# Side-chain preferences of a minibinder against a NifU-family FeS assembly protein

The target is a NifU-family protein of the SUF iron-sulfur cluster assembly system from Spirochaetales, or possibly one domain of it. Its site is mostly helical: an acidic N-terminal helix lies beside a stretch of hydrophobic and basic residues from later in the chain.

Target sequence: MSDTFENLYEEIIRDHYKNPRYKKPLDNLPYVQNPSCGDKVRVAIIVGADGRITEAAFDGTGCSISMSSADVLAELLQGKTPQEAKAMVELFLAVLRGEKDVAELDTLGDAIAFQGVARLPVRLKCAALSWRAALEQLEKLM

Starting minibinder, 70 residues: PSELEELARLFALFFIDIESEADFVRRANRELREMVRRGRISPDEAARFRGLLREYWAEKRRREAAEAAQ

Co-folded model of the target and the binder:
């Protein structure tokens, strides 16, 4: 990974962490969490009359990686159909499991900033947490 | 760059919210223990990684402090 791309990815992560656009209180939803990392997140997905997601949002507490990943996810899902959203979420999780090449993240917007996180097994769980929560919500909508 | 140096850069990238060396070392040690458990590195390699990660983190913090003062 070149130094130039590392600086770009750091700025993407920092911006989503410090200036999240899609974080809001979601008091009516249960948290999803990993026992080993202590982070917790919940994701809300609302589909409009045209069958497209009109709102994707998260709240929770955790490290910069879990919170920035949740904001990146919520941003990505705006305007998608549940079917498109599910495919994107499954692709991200497959990349983190080593089942797909990290280059596949090029199609997932700012999620590219998390390439390489699978090499850090504990941080991998942080990056994946909100995407797993979103998958649960998307499966209920389908 | 060596695999060790590349891992240190990844730690620096994914630990941006850590403000103290003690907390960075604690979290880095958790990663290294899991890597040893999975057979990705040896315990001797983990000890060497720990030393290098402290050096990379300290250098990153010095550069960030210098840039913020500009």
């Amino acid at each position: 990974m070149s130094d130039t791309f590392e600086n770009l990815y750091e700025e993407i992560i920092r911006d989503h962490y410090k200036n999240p656009r899609y974080k809001k209180p979601l008091d009516n939803l249960p948290y999803v969490q990993n026992p080993s990392c202590g982070d917790k997140v919940r994701v809300a997905i609302i589909v409009g009359a045209d069958g497209r997601i009109t709102e994707a949002a998260f709240d929770g507490t955790g490290c910069s990686i879990s919170m920035s990943s949740a904001d990146v996810l919520a941003e990505l899902l705006q305007g998608k159909t549940p079917q498109e959203a599910k495919a994107m979420v499954e692709l991200f999780l497959a990349v983190l499991r080593g089942e797909k090449d990290v280059a596949e993240l090029d199609t997932l917007g700012d999620a590219i900033a998390f390439q390489g996180v699978a090499r850090l097994p504990v941080r991998l769980k942080c990056a994946a947490l909100s995407w797993r929560a979103a998958l649960e919500q998307l499966e209920k909508l389908m | 760059p060596s695999e060790l140096e590349e891992l240190a850069r990844l730690f620096a990238l994914f630990f941006i919210d850590i403000e103290s060396e003690a907390d960075f070392v604690r979290r880095a040690n958790r990663e290294l223990r899991e890597m040893v458990r999975r057979g990705r590195i040896s315990p001797d390699e983990a000890a060497r990684f720990r030393g290098l990660l402290r050096e990379y983190w300290a250098e990153k913090r010095r550069r960030e402090a210098a840039e913020a003062a500009q």

All structures and binding outcomes described here were predicted by computation, not measured. Each variant was compared with the parent sequence, the best design at that point, and its substitutions were carried forward only where stated.

## The edges of the interface

The first variant, R40M, changed a binder loop arginine that had no consistent contact with the target. It was a better predicted binder and became the parent sequence. Met40 lay against the target's Arg119 and Pro121, probably adding nonpolar contact while removing a positive charge near a basic surface.

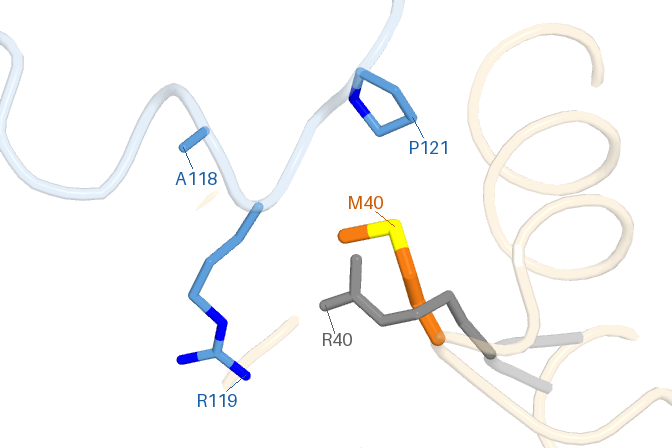
R40M near Arg119 and Pro121, with the old side chain gray, the new one orange and target residues blue. Only one of the repeated predictions is pictured each time, with dashes for its possible hydrogen bonds; the text goes by what most predictions agree on, which may be fewer bonds.

In the binder's second helix, E34M replaced a glutamate that rested on target Pro121 and Val122. The modelled interaction became much weaker. Met34 kept only Pro121, and binder Phe14 lost its contact with target Gly116 and its backbone hydrogen bond to Arg123. An acidic side chain may suit this basic neighbourhood better.

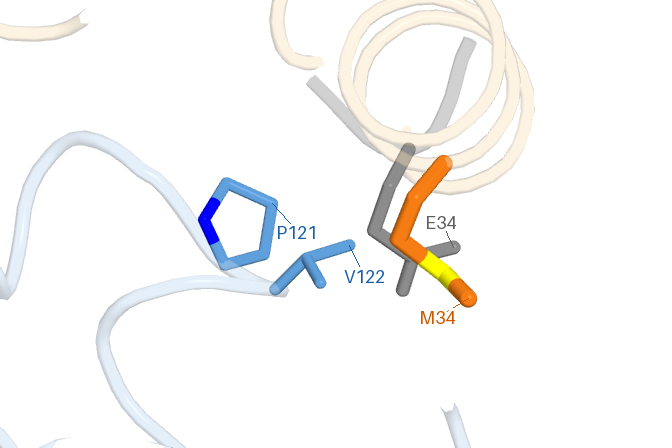
E34M beside target Pro121 and Val122.

E6K and E67R came together. Binder Glu6 had formed a salt bridge with target Arg119, while Glu67 sat near the like charge of target Glu10. The variant scored above the parent sequence, and both substitutions were kept. Lys6 only grazed Arg119, but Arg67 formed salt bridges with target Glu10 and Glu11, despite lying against Arg14. Binder Arg9 also paired with target Asp3. Turning repulsion into attraction at position 67 is a plausible cause, though neither substitution was tested alone.

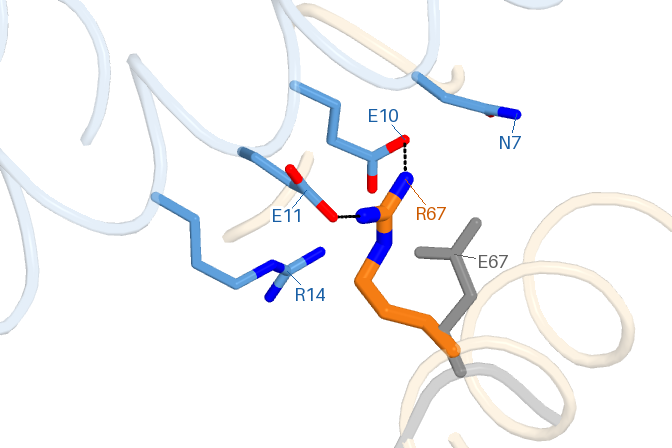
E67R with target Asn7, Glu10, Glu11 and Arg14.

## The central pocket and its neighbours

F14W enlarged a binder phenylalanine that sat among target Ile13, Ile65, Phe114, Gly116, Val117, Leu120 and Arg123. This was predicted to be strongly deleterious. Trp14 gained a backbone hydrogen bond to target Ser64 but lost Phe114 and Gly116, suggesting that the double ring was too bulky to seat in the same way.

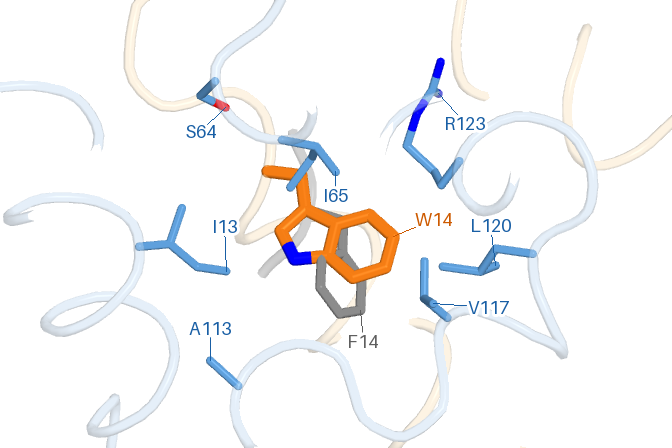
F14W among target Ile13, Ser64, Ile65, Val117 and Leu120.

The next variant combined F14Y, in that same pocket, with R27E, which replaced a binder arginine close to target Arg123. The modelled interaction grew stronger, and the pair entered the parent sequence. Tyr14 kept most of the phenylalanine's packing and added hydrogen bonds to the target backbone at Ala113, Gly116 and Val117. Glu27 formed a salt bridge with Arg123. Either the well-paired hydroxyl or the charge reversal could account for the gain, and both may have contributed.

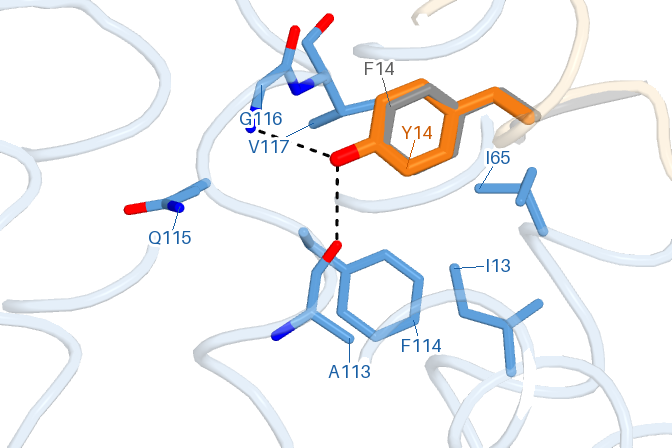
F14Y with target Ile13, Ile65 and Ala113 through Val117.

D17A trimmed a binder loop aspartate that touched target Tyr17 and hydrogen-bonded to the side chain and backbone of Ser64. The substitution was predicted to be neutral. Ala17 retained only Tyr17, while binder Glu31 gained a salt bridge with target Arg123. The lost hydrogen bonds may have been worth little more than those the aspartate could make with water.

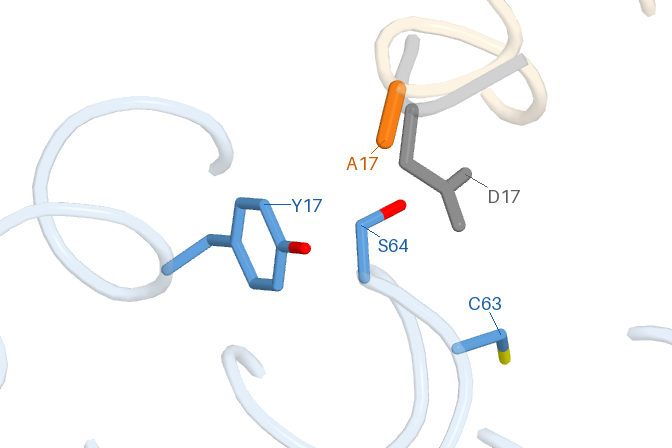
D17A beside target Tyr17, Cys63 and Ser64.

Y14I exchanged the binder's pocket tyrosine, with its hydrogen bonds to the target backbone, for a branched aliphatic residue. The result was a far poorer predicted binder. Ile14 reached only target Ile13 and Ile65 and made none of those bonds, so it probably left much of the pocket empty.

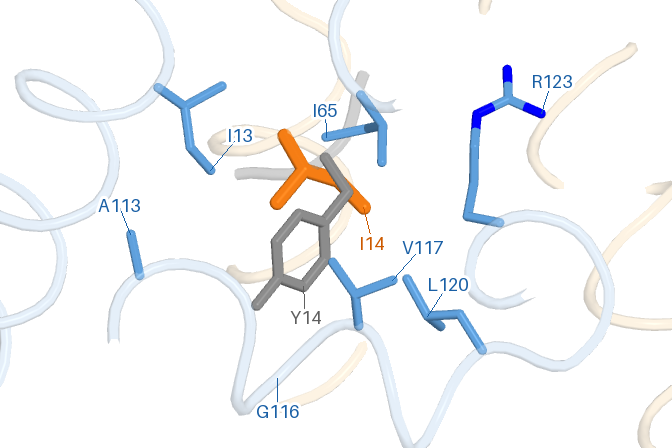
Y14I among target Ile13, Ile65, Gly116, Val117 and Leu120.

## Around target Leu120

L10Y was paired with E31W. Binder Leu10 had lain against target Gly116, Arg119 and Leu120, while Glu31 touched Leu120 and Val122 and hydrogen-bonded to the backbone of Val122 and Arg123. This variant scored far below the parent sequence. Tyr10 traded Leu120 for target Met1, and Trp31 held only Leu120. Losing the glutamate's hydrogen bonds was a likely cost, although the tyrosine may have added to it.

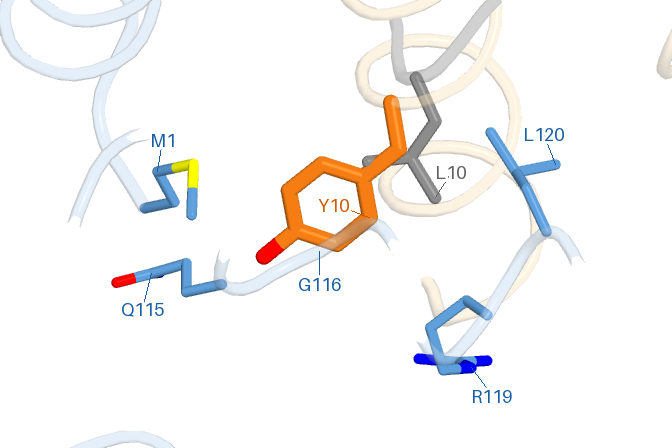
L10Y with target Met1, Gly116, Arg119 and Leu120.

E31W appeared again with F15Y, at a binder loop phenylalanine that leaned on target Arg123. Predicted binding was much weaker. Tyr15 touched both Leu120 and Arg123, but Trp31 again lacked the bonds to the target backbone, and binder Glu27 lost its salt bridge. The shared substitution makes E31W the main suspect in both variants, without isolating it.

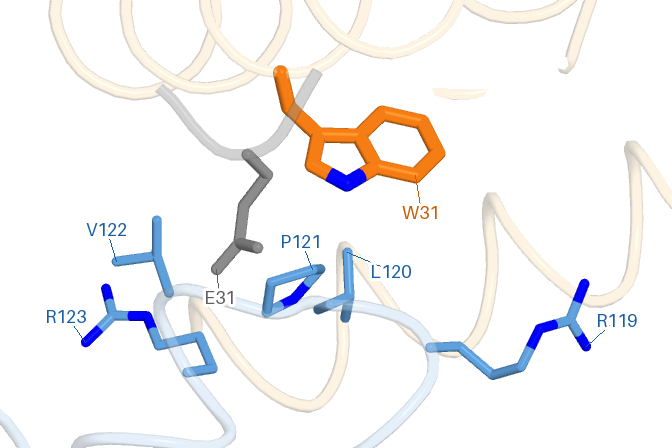
E31W beside target Arg119 through Arg123.

On its own, L10I altered the branching of the binder leucine that contacted target Gly116, Arg119 and Leu120. It scored level with the parent sequence. Ile10 kept Arg119 and Leu120 and gave up Gly116, so a similar aliphatic side chain seemed sufficient.

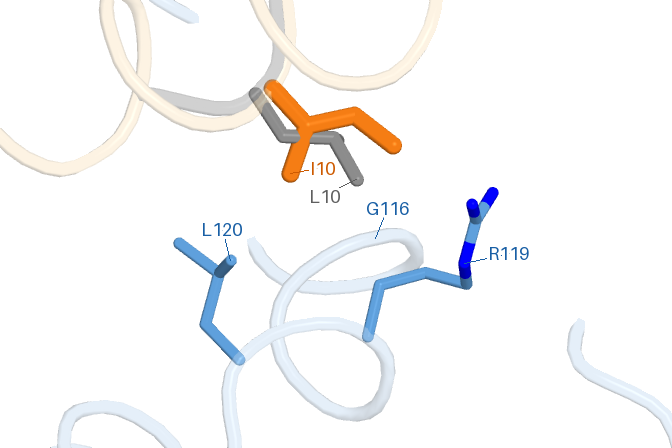
L10I with target Gly116, Arg119 and Leu120.

## The binder's first helix and the following loop

R9K conserved the charge of a binder arginine that lay against target Glu6. The modelled interaction was essentially unchanged. Lys9 kept that contact and added a hydrogen bond to the backbone of target Met1, which may count for little at a potentially mobile chain end.

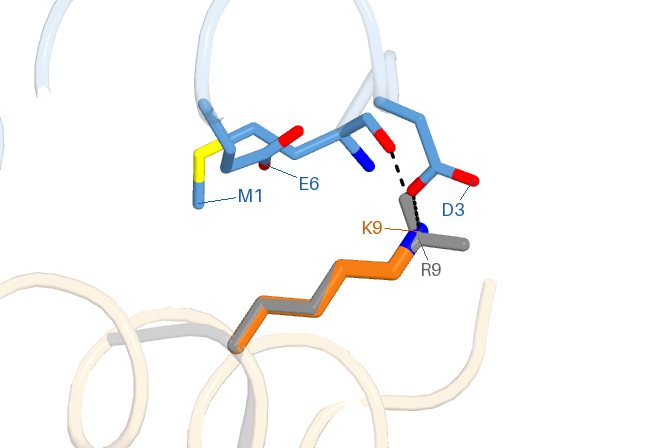
R9K near target Met1, Asp3 and Glu6.

R9N changed the same arginine, this time alongside Y14W at the tyrosine in the pocket. Together they made a poorer predicted binder. Asn9 left Glu6 and made a backbone hydrogen bond to target Arg119. Trp14 kept much of the packing but lost the bonds to target Ala113, Gly116 and Val117. Given the earlier F14W result, the tryptophan was the likelier cause.

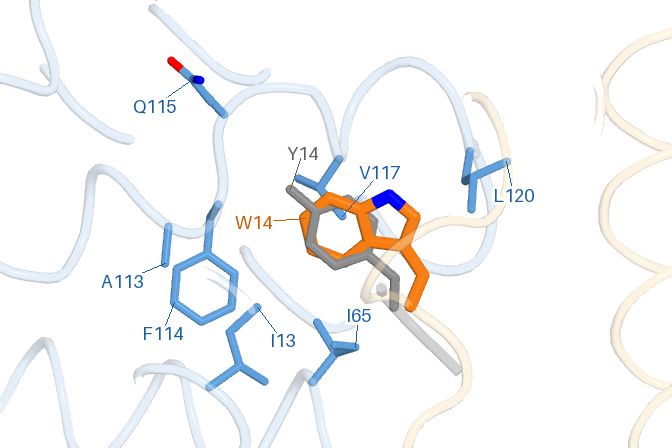
Y14W among target Ile13, Ile65, Phe114, Val117 and Leu120.

F11M replaced a binder phenylalanine whose partner was target Leu120. It was predicted to be beneficial and was carried forward. Met11 touched the same leucine, and binder Glu31 gained a salt bridge with target Arg123, while some other contacts disappeared. A flexible side chain may have let the interface settle, but the contacts do not clearly explain the gain.

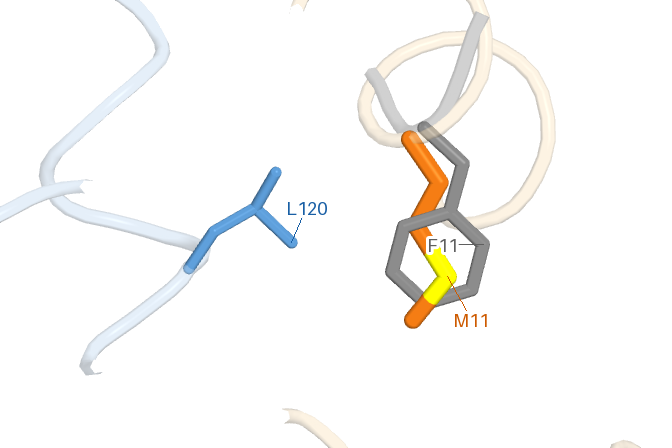
F11M against target Leu120.

In the binder loop, I16K put a charge where isoleucine had touched target Glu10 and Ile13. The variant scored below the parent sequence. Lys16 stayed against Glu10 but lost Ile13 and approached target Arg14, probably exchanging hydrophobic contact for charge repulsion.

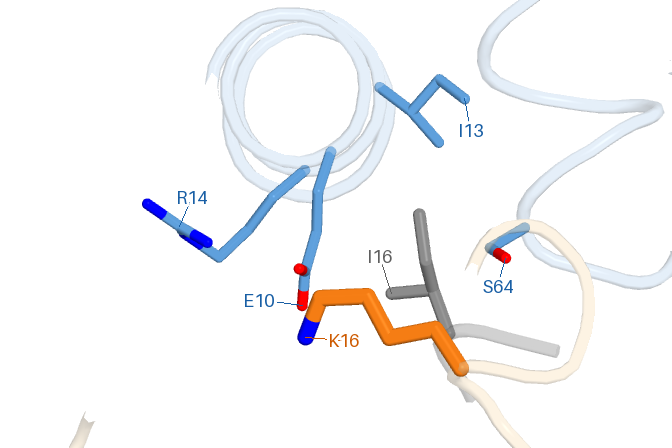
I16K with target Glu10, Ile13 and Arg14.

Y14V and R67Y changed both the pocket tyrosine and the binder arginine that now hydrogen-bonded to target Asn7 and paired with Glu10. The modelled interaction weakened. Val14 reached only target Ile65 and Leu120, and Tyr67 lay on Glu11 and Arg14 without the arginine's polar bonds. An underfilled pocket would agree with Y14I, though the lost salt bridge could also have mattered.

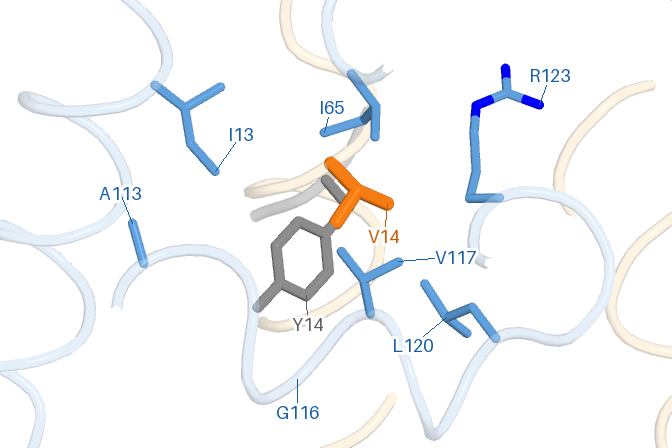
Y14V among target Ile13, Ile65, Val117 and Leu120.

I16L returned to the binder isoleucine beside target Glu10 and Ile13. Its predicted effect was neutral. Leu16 kept Ile13 and touched Ser64 in place of Glu10, apparently an even trade.

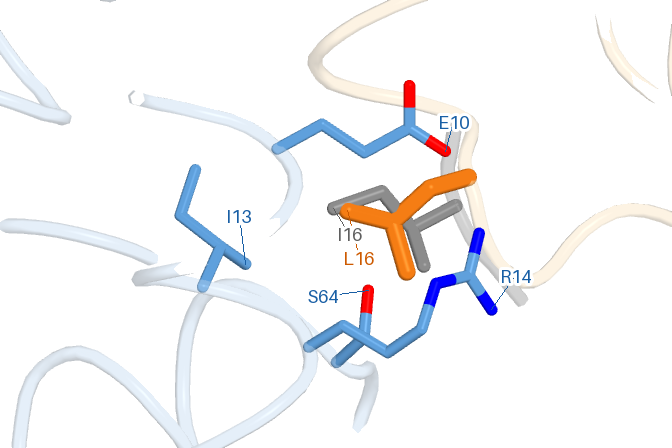
I16L with target Glu10, Ile13 and Ser64.

I16V shortened the same isoleucine by one carbon. This variant also scored about the same as the parent sequence. Val16 contacted target Ile13 and Arg14. Taken with the lysine and leucine variants, it suggested that an uncharged contact with Ile13 mattered more than exact shape.

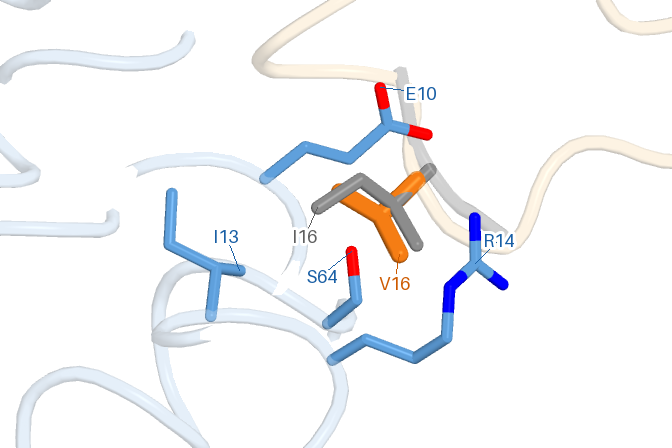
I16V with target Glu10, Ile13 and Arg14.

## The binder's second helix

R30K and E34D each preserved a charge. Binder Arg30 had hydrogen-bonded to the backbone of target Ser36 and touched Val122, close to Arg123, while Glu34 rested on Pro121. The pair left predicted binding about where it was. Lys30 merely brushed Val122, whereas Asp34 kept Pro121 and formed a salt bridge with target Lys125. The effects may have cancelled, or both may have been small.

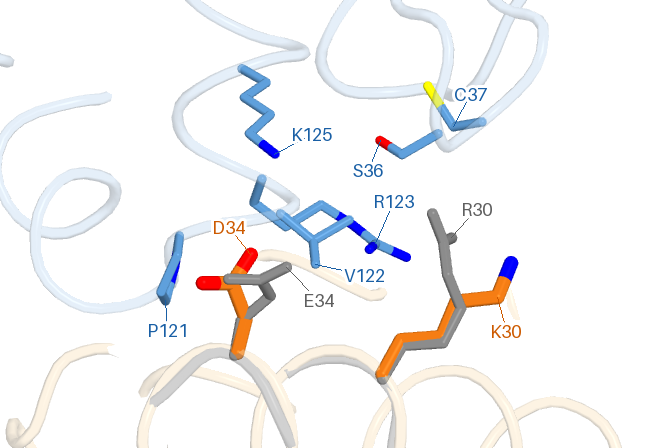
R30K and E34D near target Ser36, Pro121, Val122 and Lys125.

## The interface as a whole

The best design carried E6K, F11M, F14Y, R27E, R40M and E67R. It was a far better predicted binder than the starting sequence, and its interface was modelled with confidence.

Final sequence: PSELEKLARLMALYFIDIESEADFVREANRELREMVRRGMISPDEAARFRGLLREYWAEKRRREAARAAQ

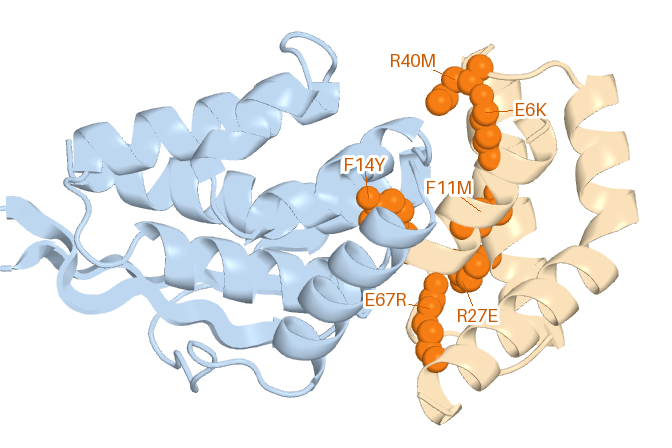
The final complex, with the target pale blue, the binder pale orange and side chains that differ from the start as orange spheres.

At the centre, the predictions favor a single aromatic ring at binder position 14, with tyrosine able to fill the pocket and hydrogen-bond to the target backbone. Around it they favor methionine at 11 against target Leu120 and at 40 against Arg119 and Pro121. Aliphatic residues suit 10 and 16, with some freedom of shape.

The favored charges complement the target: acidic residues at binder positions 27, 31 and 34 face the basic stretch around target Arg123, with Glu31 also bonding to its backbone, and arginine at 67 faces target Glu10. The evidence for 27, 31 and 67 comes only from paired substitutions. Binder position 9 tolerated lysine, and 17 tolerated alanine.

The predictions argue against tryptophan or a small branched residue at binder position 14, lysine at 16, methionine at 34 and, probably, tryptophan at 31.